# A minibinder against a Kalanchoe Fe2OG dioxygenase

The most distinctive residue at this site is a loop tyrosine, which shares the surface with a leucine-rich helix and an accessible strand edge. The target is an Fe2OG dioxygenase domain-containing protein from Kalanchoe fedtschenkoi, possibly just one domain of it. All structures and binding outcomes here came from prediction, and none was measured.

Target sequence: MDALVGKLSSLISQGLNLKNECLKNRIGGEPRRRVQANYYPPSPDPELTLGLAVHTDPNAITVLLQSQGASGLQVIHDDKWLAVAPLPNALVVNLGDQIQVLSNGRYKSVHHRAVSSKVLRVSLAVFYGPNKDTMISPIEELVDDEHPPMYREYKMSEFLDHFVRQRGKRRMAKEIFQVQKVAE

Starting 71-residue binder: MKKKKKNRSVSIIFIVRPDKNGDLLIIAKIFFPSEKGSEVQFVVLDLRESPLDTAAKKFAKGLRKAGFDVS

That tyrosine is the target's Y107. In the starting model, the binder's first strand ran past it and made backbone hydrogen bonds with target R106, K108, V93 and L91, while the binder's helix lay against the target's helix. Each variant was built on the running best and compared with it.

## The helix and the loop after it

The first variant combined K to H at position 4, A to V at position 56 and F to L at position 68. Binder K4 had no steady contact, A56 rested against target Q14, and F68 lay against target L16, R106 and Y107. What the trio did, basically, was boost predicted binding, and it became the running best.

H4 stayed free, V56 still met Q14, and L68 kept only R106. Elsewhere, binder F14 picked up target L11 and binder L24 reached target L4 and K7, while binder L52 lost its hold on target K7 and L11. The helical face may have settled in better, but no one substitution could take the credit.

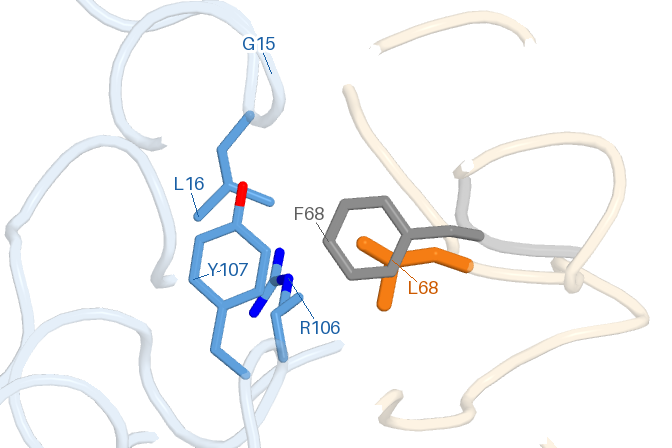
F to L at position 68 near target L16, R106 and Y107, with the old side chain gray, the new one orange and target residues blue. Throughout, dashed lines are the polar contacts of just the one model drawn; a bond that most other predictions lack is treated as absent in the text.

Next came L to E at position 52, where the binder's helical leucine now only grazed target S10. Computed against the running best, the outcome was negative for binding. The glutamate brushed target Q14 and N20, and binder L24 lost target L4 and K7. A charge beside this largely hydrophobic patch may have unsettled the fit.

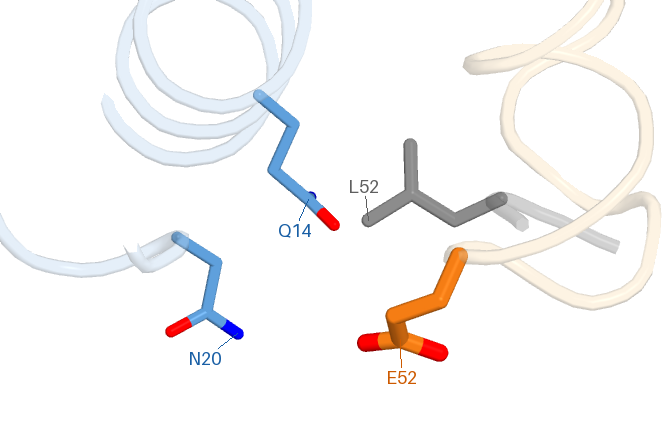
L to E at position 52 near target Q14 and N20, with the old binder laid onto the new pose.

## The strand edge

V to N at position 16 replaced a valine that sat against target L4 and paired its backbone with target L91. With that change, binding was likely to be far poorer, and no reliable pose emerged. Valine suits both a strand and a leucine neighbor, whereas asparagine favors strands less and probably brought an unsatisfied amide into a greasy spot.

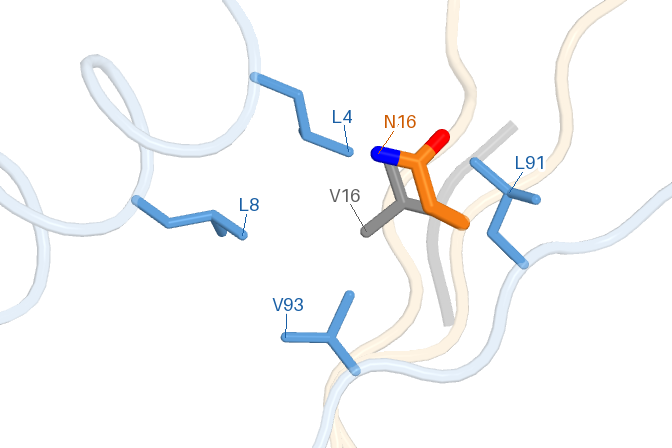
V to N at position 16 among target L4, L8, L91 and V93.

## The end of the target helix

A to K at position 60 lengthened a binder helix residue that had hardly reached target G15. What it did was improve predicted binding, and the lysine was carried forward. K60 lay against G15 and hydrogen-bonded to target N17, although binder D69 lost a bond to target H147. Lysine's hydrocarbon stem plausibly covered the space beside the glycine while its tip found a polar partner.

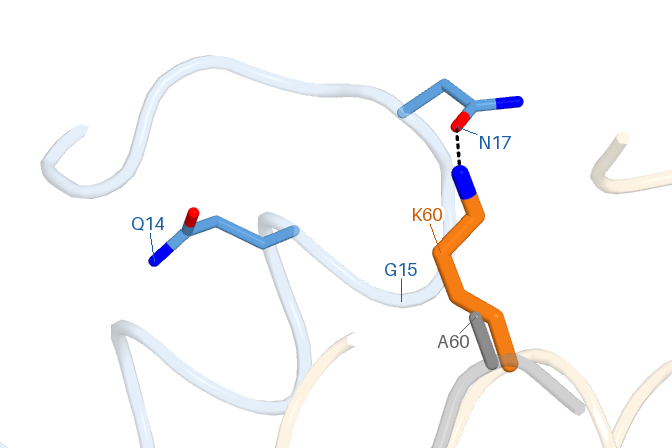
A to K at position 60 beside target Q14, G15 and N17.

S to N at position 71 altered the binder's last residue, whose backbone bonded to target N17. The computed outcome was flat, so serine stayed. Asparagine kept the same bond, as one might expect when the side chain is not the part making it.

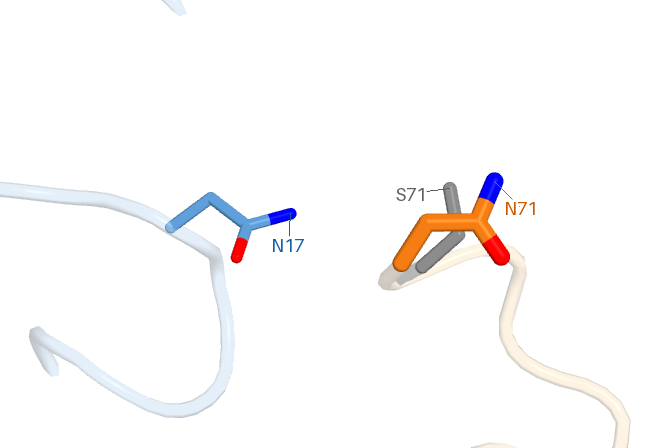
S to N at position 71 beside target N17.

## The flanks of the interface

One variant joined S to G at position 38, L to E at position 68 and V to P at position 70. Binder S38 had nestled against target H77 and D78, with a backbone bond to D78, while L68 touched target R106 and V70 touched target L16. With all three made, binding was predicted to be poorer.

G38 only skimmed its former partners, and neither E68 nor P70 held a steady contact. Losing packing on both flanks was a plausible cause, though the blame could not be divided.

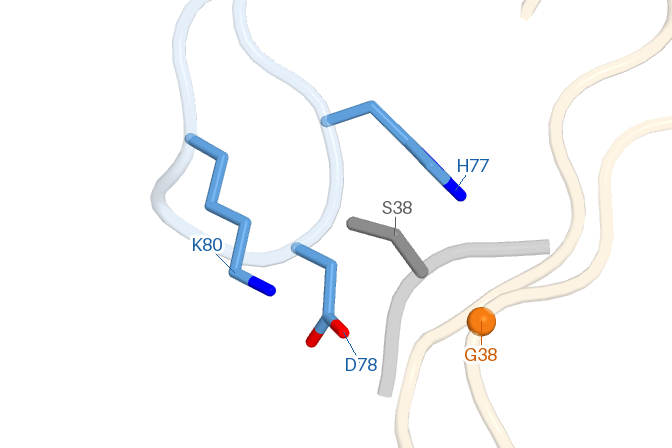
S to G at position 38 near target H77, D78 and K80.

Another took K to P at position 6, S to G at position 38 and L to E at position 52. Binder K6 had no regular partner, S38 held target H77 and D78, and L52 lightly touched target S10 and Q14. What this set did was reduce predicted binding.

P6 gained a backbone bond to target H147 and E52 bonded to S10 and Q14, but G38 again loosened. The new hydrogen bonds evidently did not make up for whatever the glycine, glutamate or proline cost.

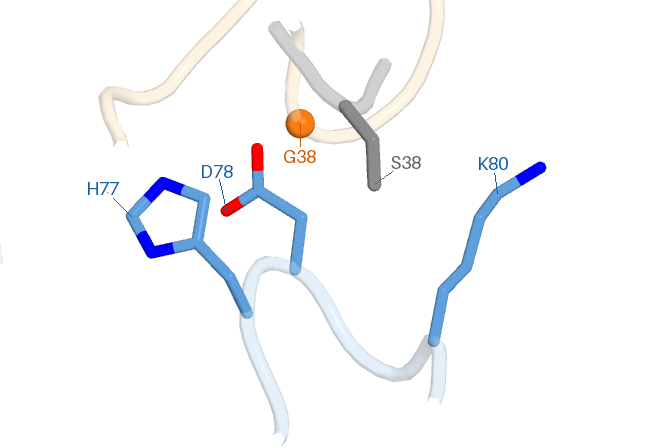
S to G at position 38, shown with target H77, D78 and K80.

L to H at position 52 changed only that leucine near target S10 and Q14. Against the running best, the computed result was negative. Histidine made no lasting contact, and binder S38 lost its backbone bond to target D78. Since both polar replacements fared worse, leucine may have supported the binder's helix or the nearby packing more than its light contacts suggested.

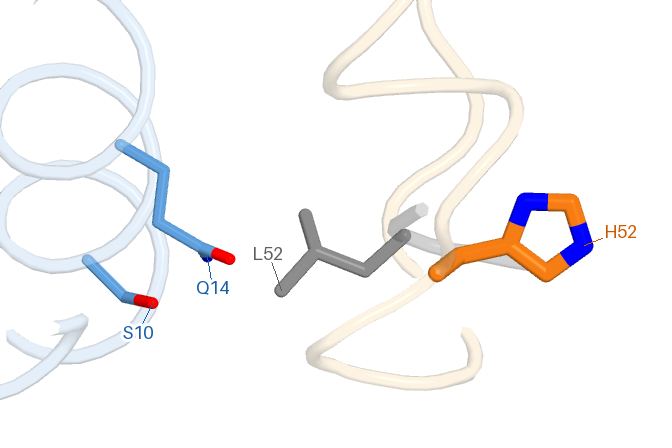
L to H at position 52 near target S10 and Q14.

K to I at position 6 swapped a binder loop residue with no steady target contact. Binding was likely to be comparable, and lysine was retained. Isoleucine found no partner either, so the added hydrophobic surface presumably had nothing to cover.

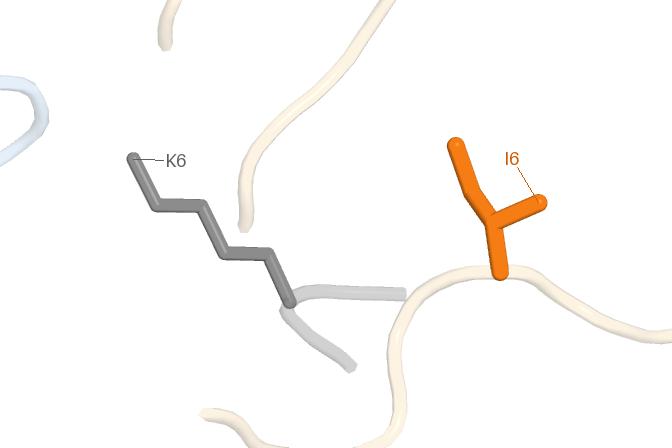
K to I at position 6, with the old binder laid onto the new pose and no target residue close enough to draw.

Then came R to M at position 8, G to K at position 37 and L to A at position 47, all in binder loops. R8 had skimmed target G105, R106, E146 and H147, G37 was just within reach of target D78, and L47 grazed target K7. What they did together was lower predicted binding.

M8 drew away from E146 and H147, K37 remained marginal, and A47 gained a backbone bond to K7. These small shifts did not explain the decline.

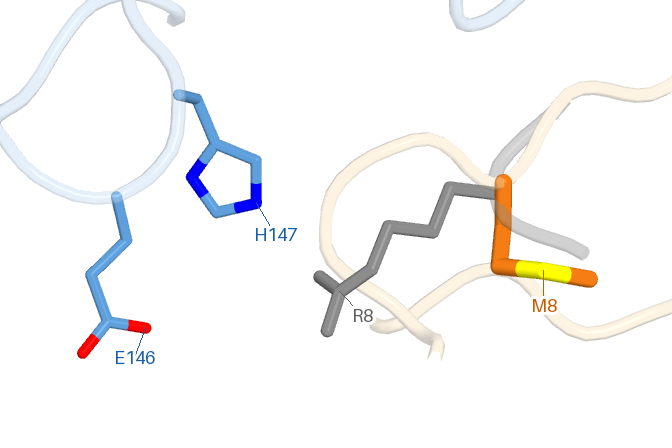
R to M at position 8 near target E146 and H147.

## The center and its neighbors

F to R at position 14 replaced a binder ring lodged against target L8, L11 and I12, on a residue whose backbone paired with target V93. The computed outcome was strongly negative, with no dependable pose. Arginine would have put a charge among hydrocarbon side chains, probably disrupting both the packing and the strand pairing.

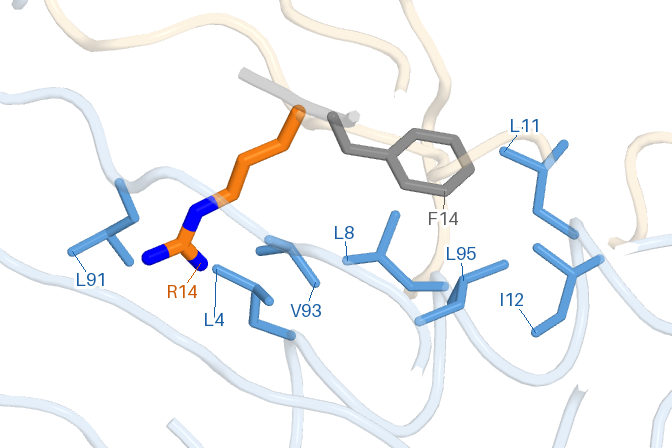
F to R at position 14 among target L8, L11, I12 and V93, with the variant laid onto the earlier design's pose.

R to K at position 8 arrived with A to M at position 55 and L to H at position 68. Binder R8 had loosely bordered target G105, R106, E146 and H147, A55 just reached target L11, and L68 leaned on target R106. With these changes, binding was expected to be much poorer.

K8 only brushed R106, M55 brushed target K7 and L11, and H68 kept R106. Binder K60 shifted from target G15 to Q14, and binder F31 and F32 lost target L82 and H77, respectively. The bulkier methionine might have displaced the helix, but no variant tested it alone.

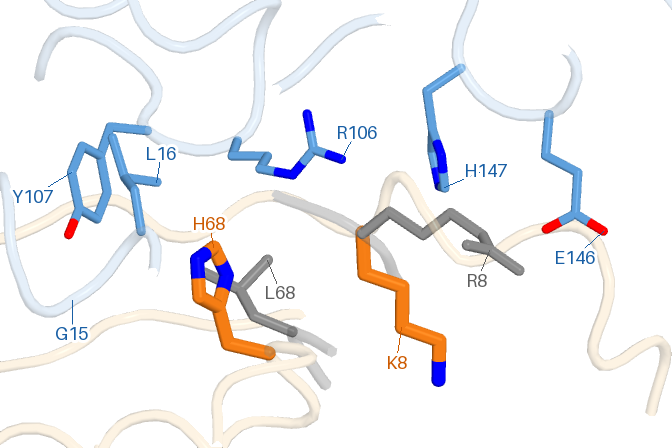
L to H at position 68 and R to K at position 8, with target L16, R106, Y107, E146 and H147.

## Along the first strand

R to K at position 17 concerned a binder residue in faint contact with the target loop from L87 to A90. What it did was leave predicted binding about where it was, so arginine stayed. Lysine settled against A90, apparently too small a gain to matter.

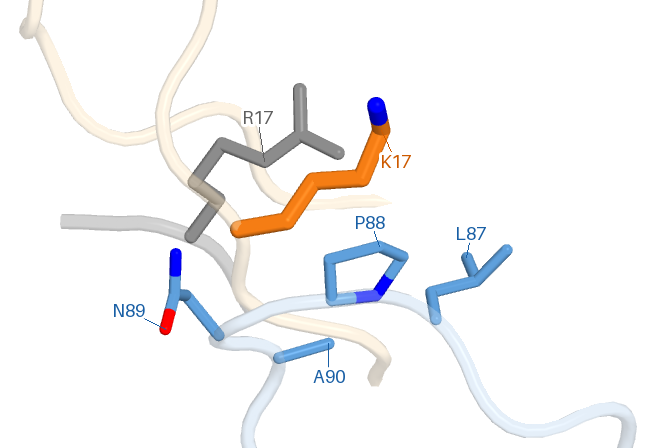
R to K at position 17 beside target L87, P88, N89 and A90.

The next variant carried I to V at position 12, I to H at position 15 and E to R at position 39. Binder I12 had touched target Y107, I15 lay on target L87 and V92, and E39 grazed target H77. The computed outcome was roughly level, and none was adopted.

V12 kept Y107, H15 kept only L87, and R39 had no steady partner, while binder F59 gained Y107. These positions seemed fairly tolerant, although opposing effects could have canceled.

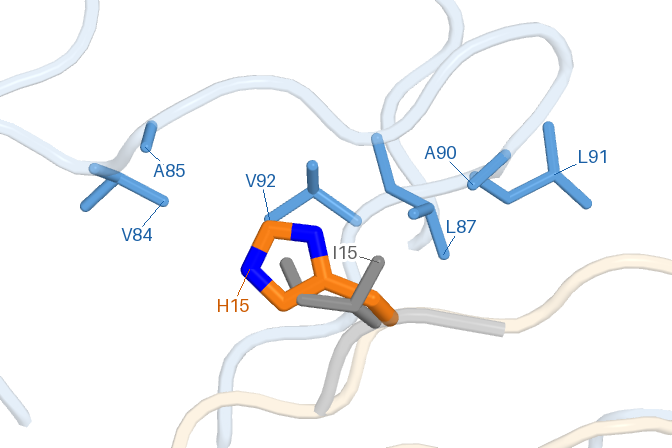
I to H at position 15 near target L87, A90 and V92.

## The helix face and the strand's two ends

F to V at position 59 shrank a binder helix residue that spanned target L11, I12 and G15. With valine there, binding was likely to be far poorer. V59 reached only L11, and binder I15 and F31 lost target V92 and V75, respectively. Being hydrophobic was apparently not enough: the ring probably filled space that a short, branched side chain, also less suited to a helix, could not.

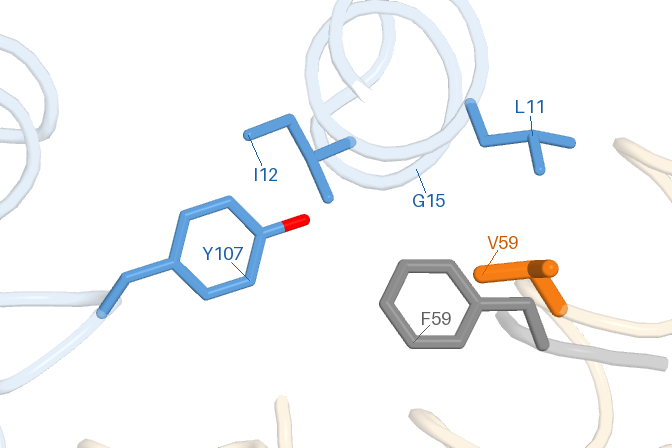
F to V at position 59 among target L11, I12, G15 and Y107.

R to F at position 8 changed the binder arginine loosely bordering target G105, R106, E146 and H147. What it did, basically, was leave predicted binding much the same, and it was not kept. Phenylalanine made no steady contact, suggesting that the arginine's fleeting ones had contributed little.

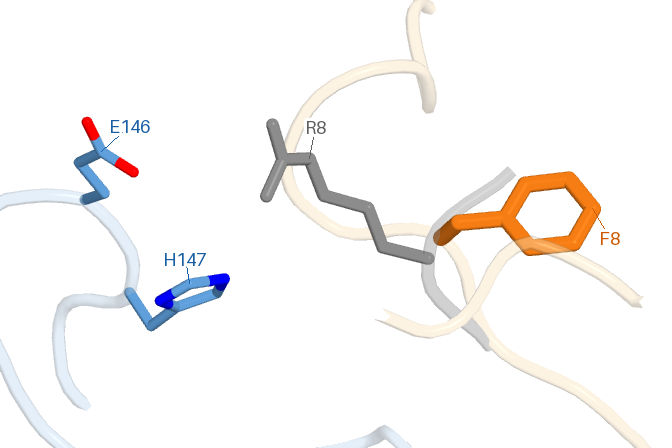
R to F at position 8 near target E146 and H147.

R to M at position 17 removed the binder's charge beside target L87 to A90. Computed against the running best, the outcome was flat, and arginine remained. Methionine rested on A90 just as lysine had, so this spot seemed to care little about charge.

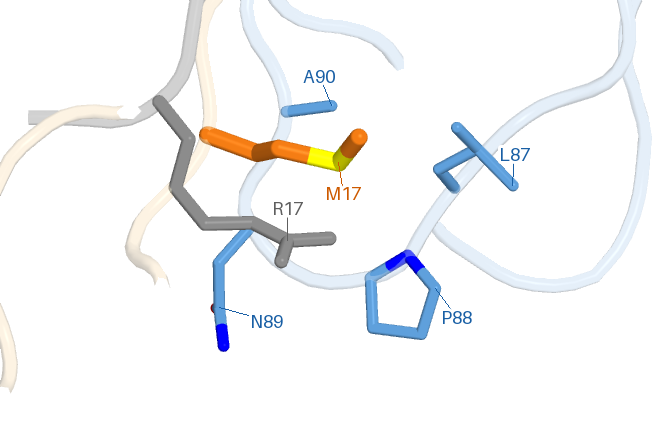
R to M at position 17 beside target L87, P88, N89 and A90.

## What this target wants

The best design overall carried K to H at position 4, A to V at position 56, A to K at position 60 and F to L at position 68. It was predicted to bind better than the start, with a confidently modelled interface.

Final sequence: MKKHKKNRSVSIIFIVRPDKNGDLLIIAKIFFPSEKGSEVQFVVLDLRESPLDTAVKKFKKGLRKAGLDVS

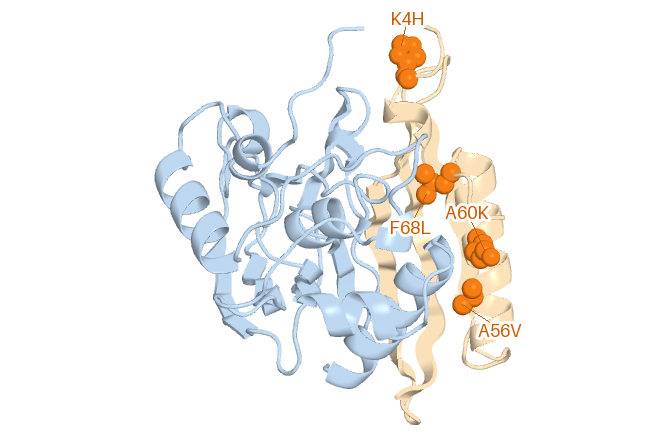
The final complex, with the target pale blue, the binder pale orange and side chains that differ from the start as orange spheres.

The predictions favored a binder strand paired with target L91, V93, R106 and K108, backed by hydrophobic side chains against the target helix. The clearest preferences were a large nonpolar ring at binder position 14 against target L8, L11 and I12, another at 59 reaching target L11, I12 and G15, and a strand-friendly hydrophobe at 16 against target L4.

At the rim, they favored lysine at binder position 60, reaching target N17, and leucine over polar residues at 52. Keeping S38, L68 and V70 looked prudent, though they were only changed in combinations. Positions 6, 8, 17 and 71 each tolerated the single substitutions tried. The models argued against putting polar or charged groups at 14 or 16, shrinking the ring at 59, and counting on extra rim hydrogen bonds to replace lost packing.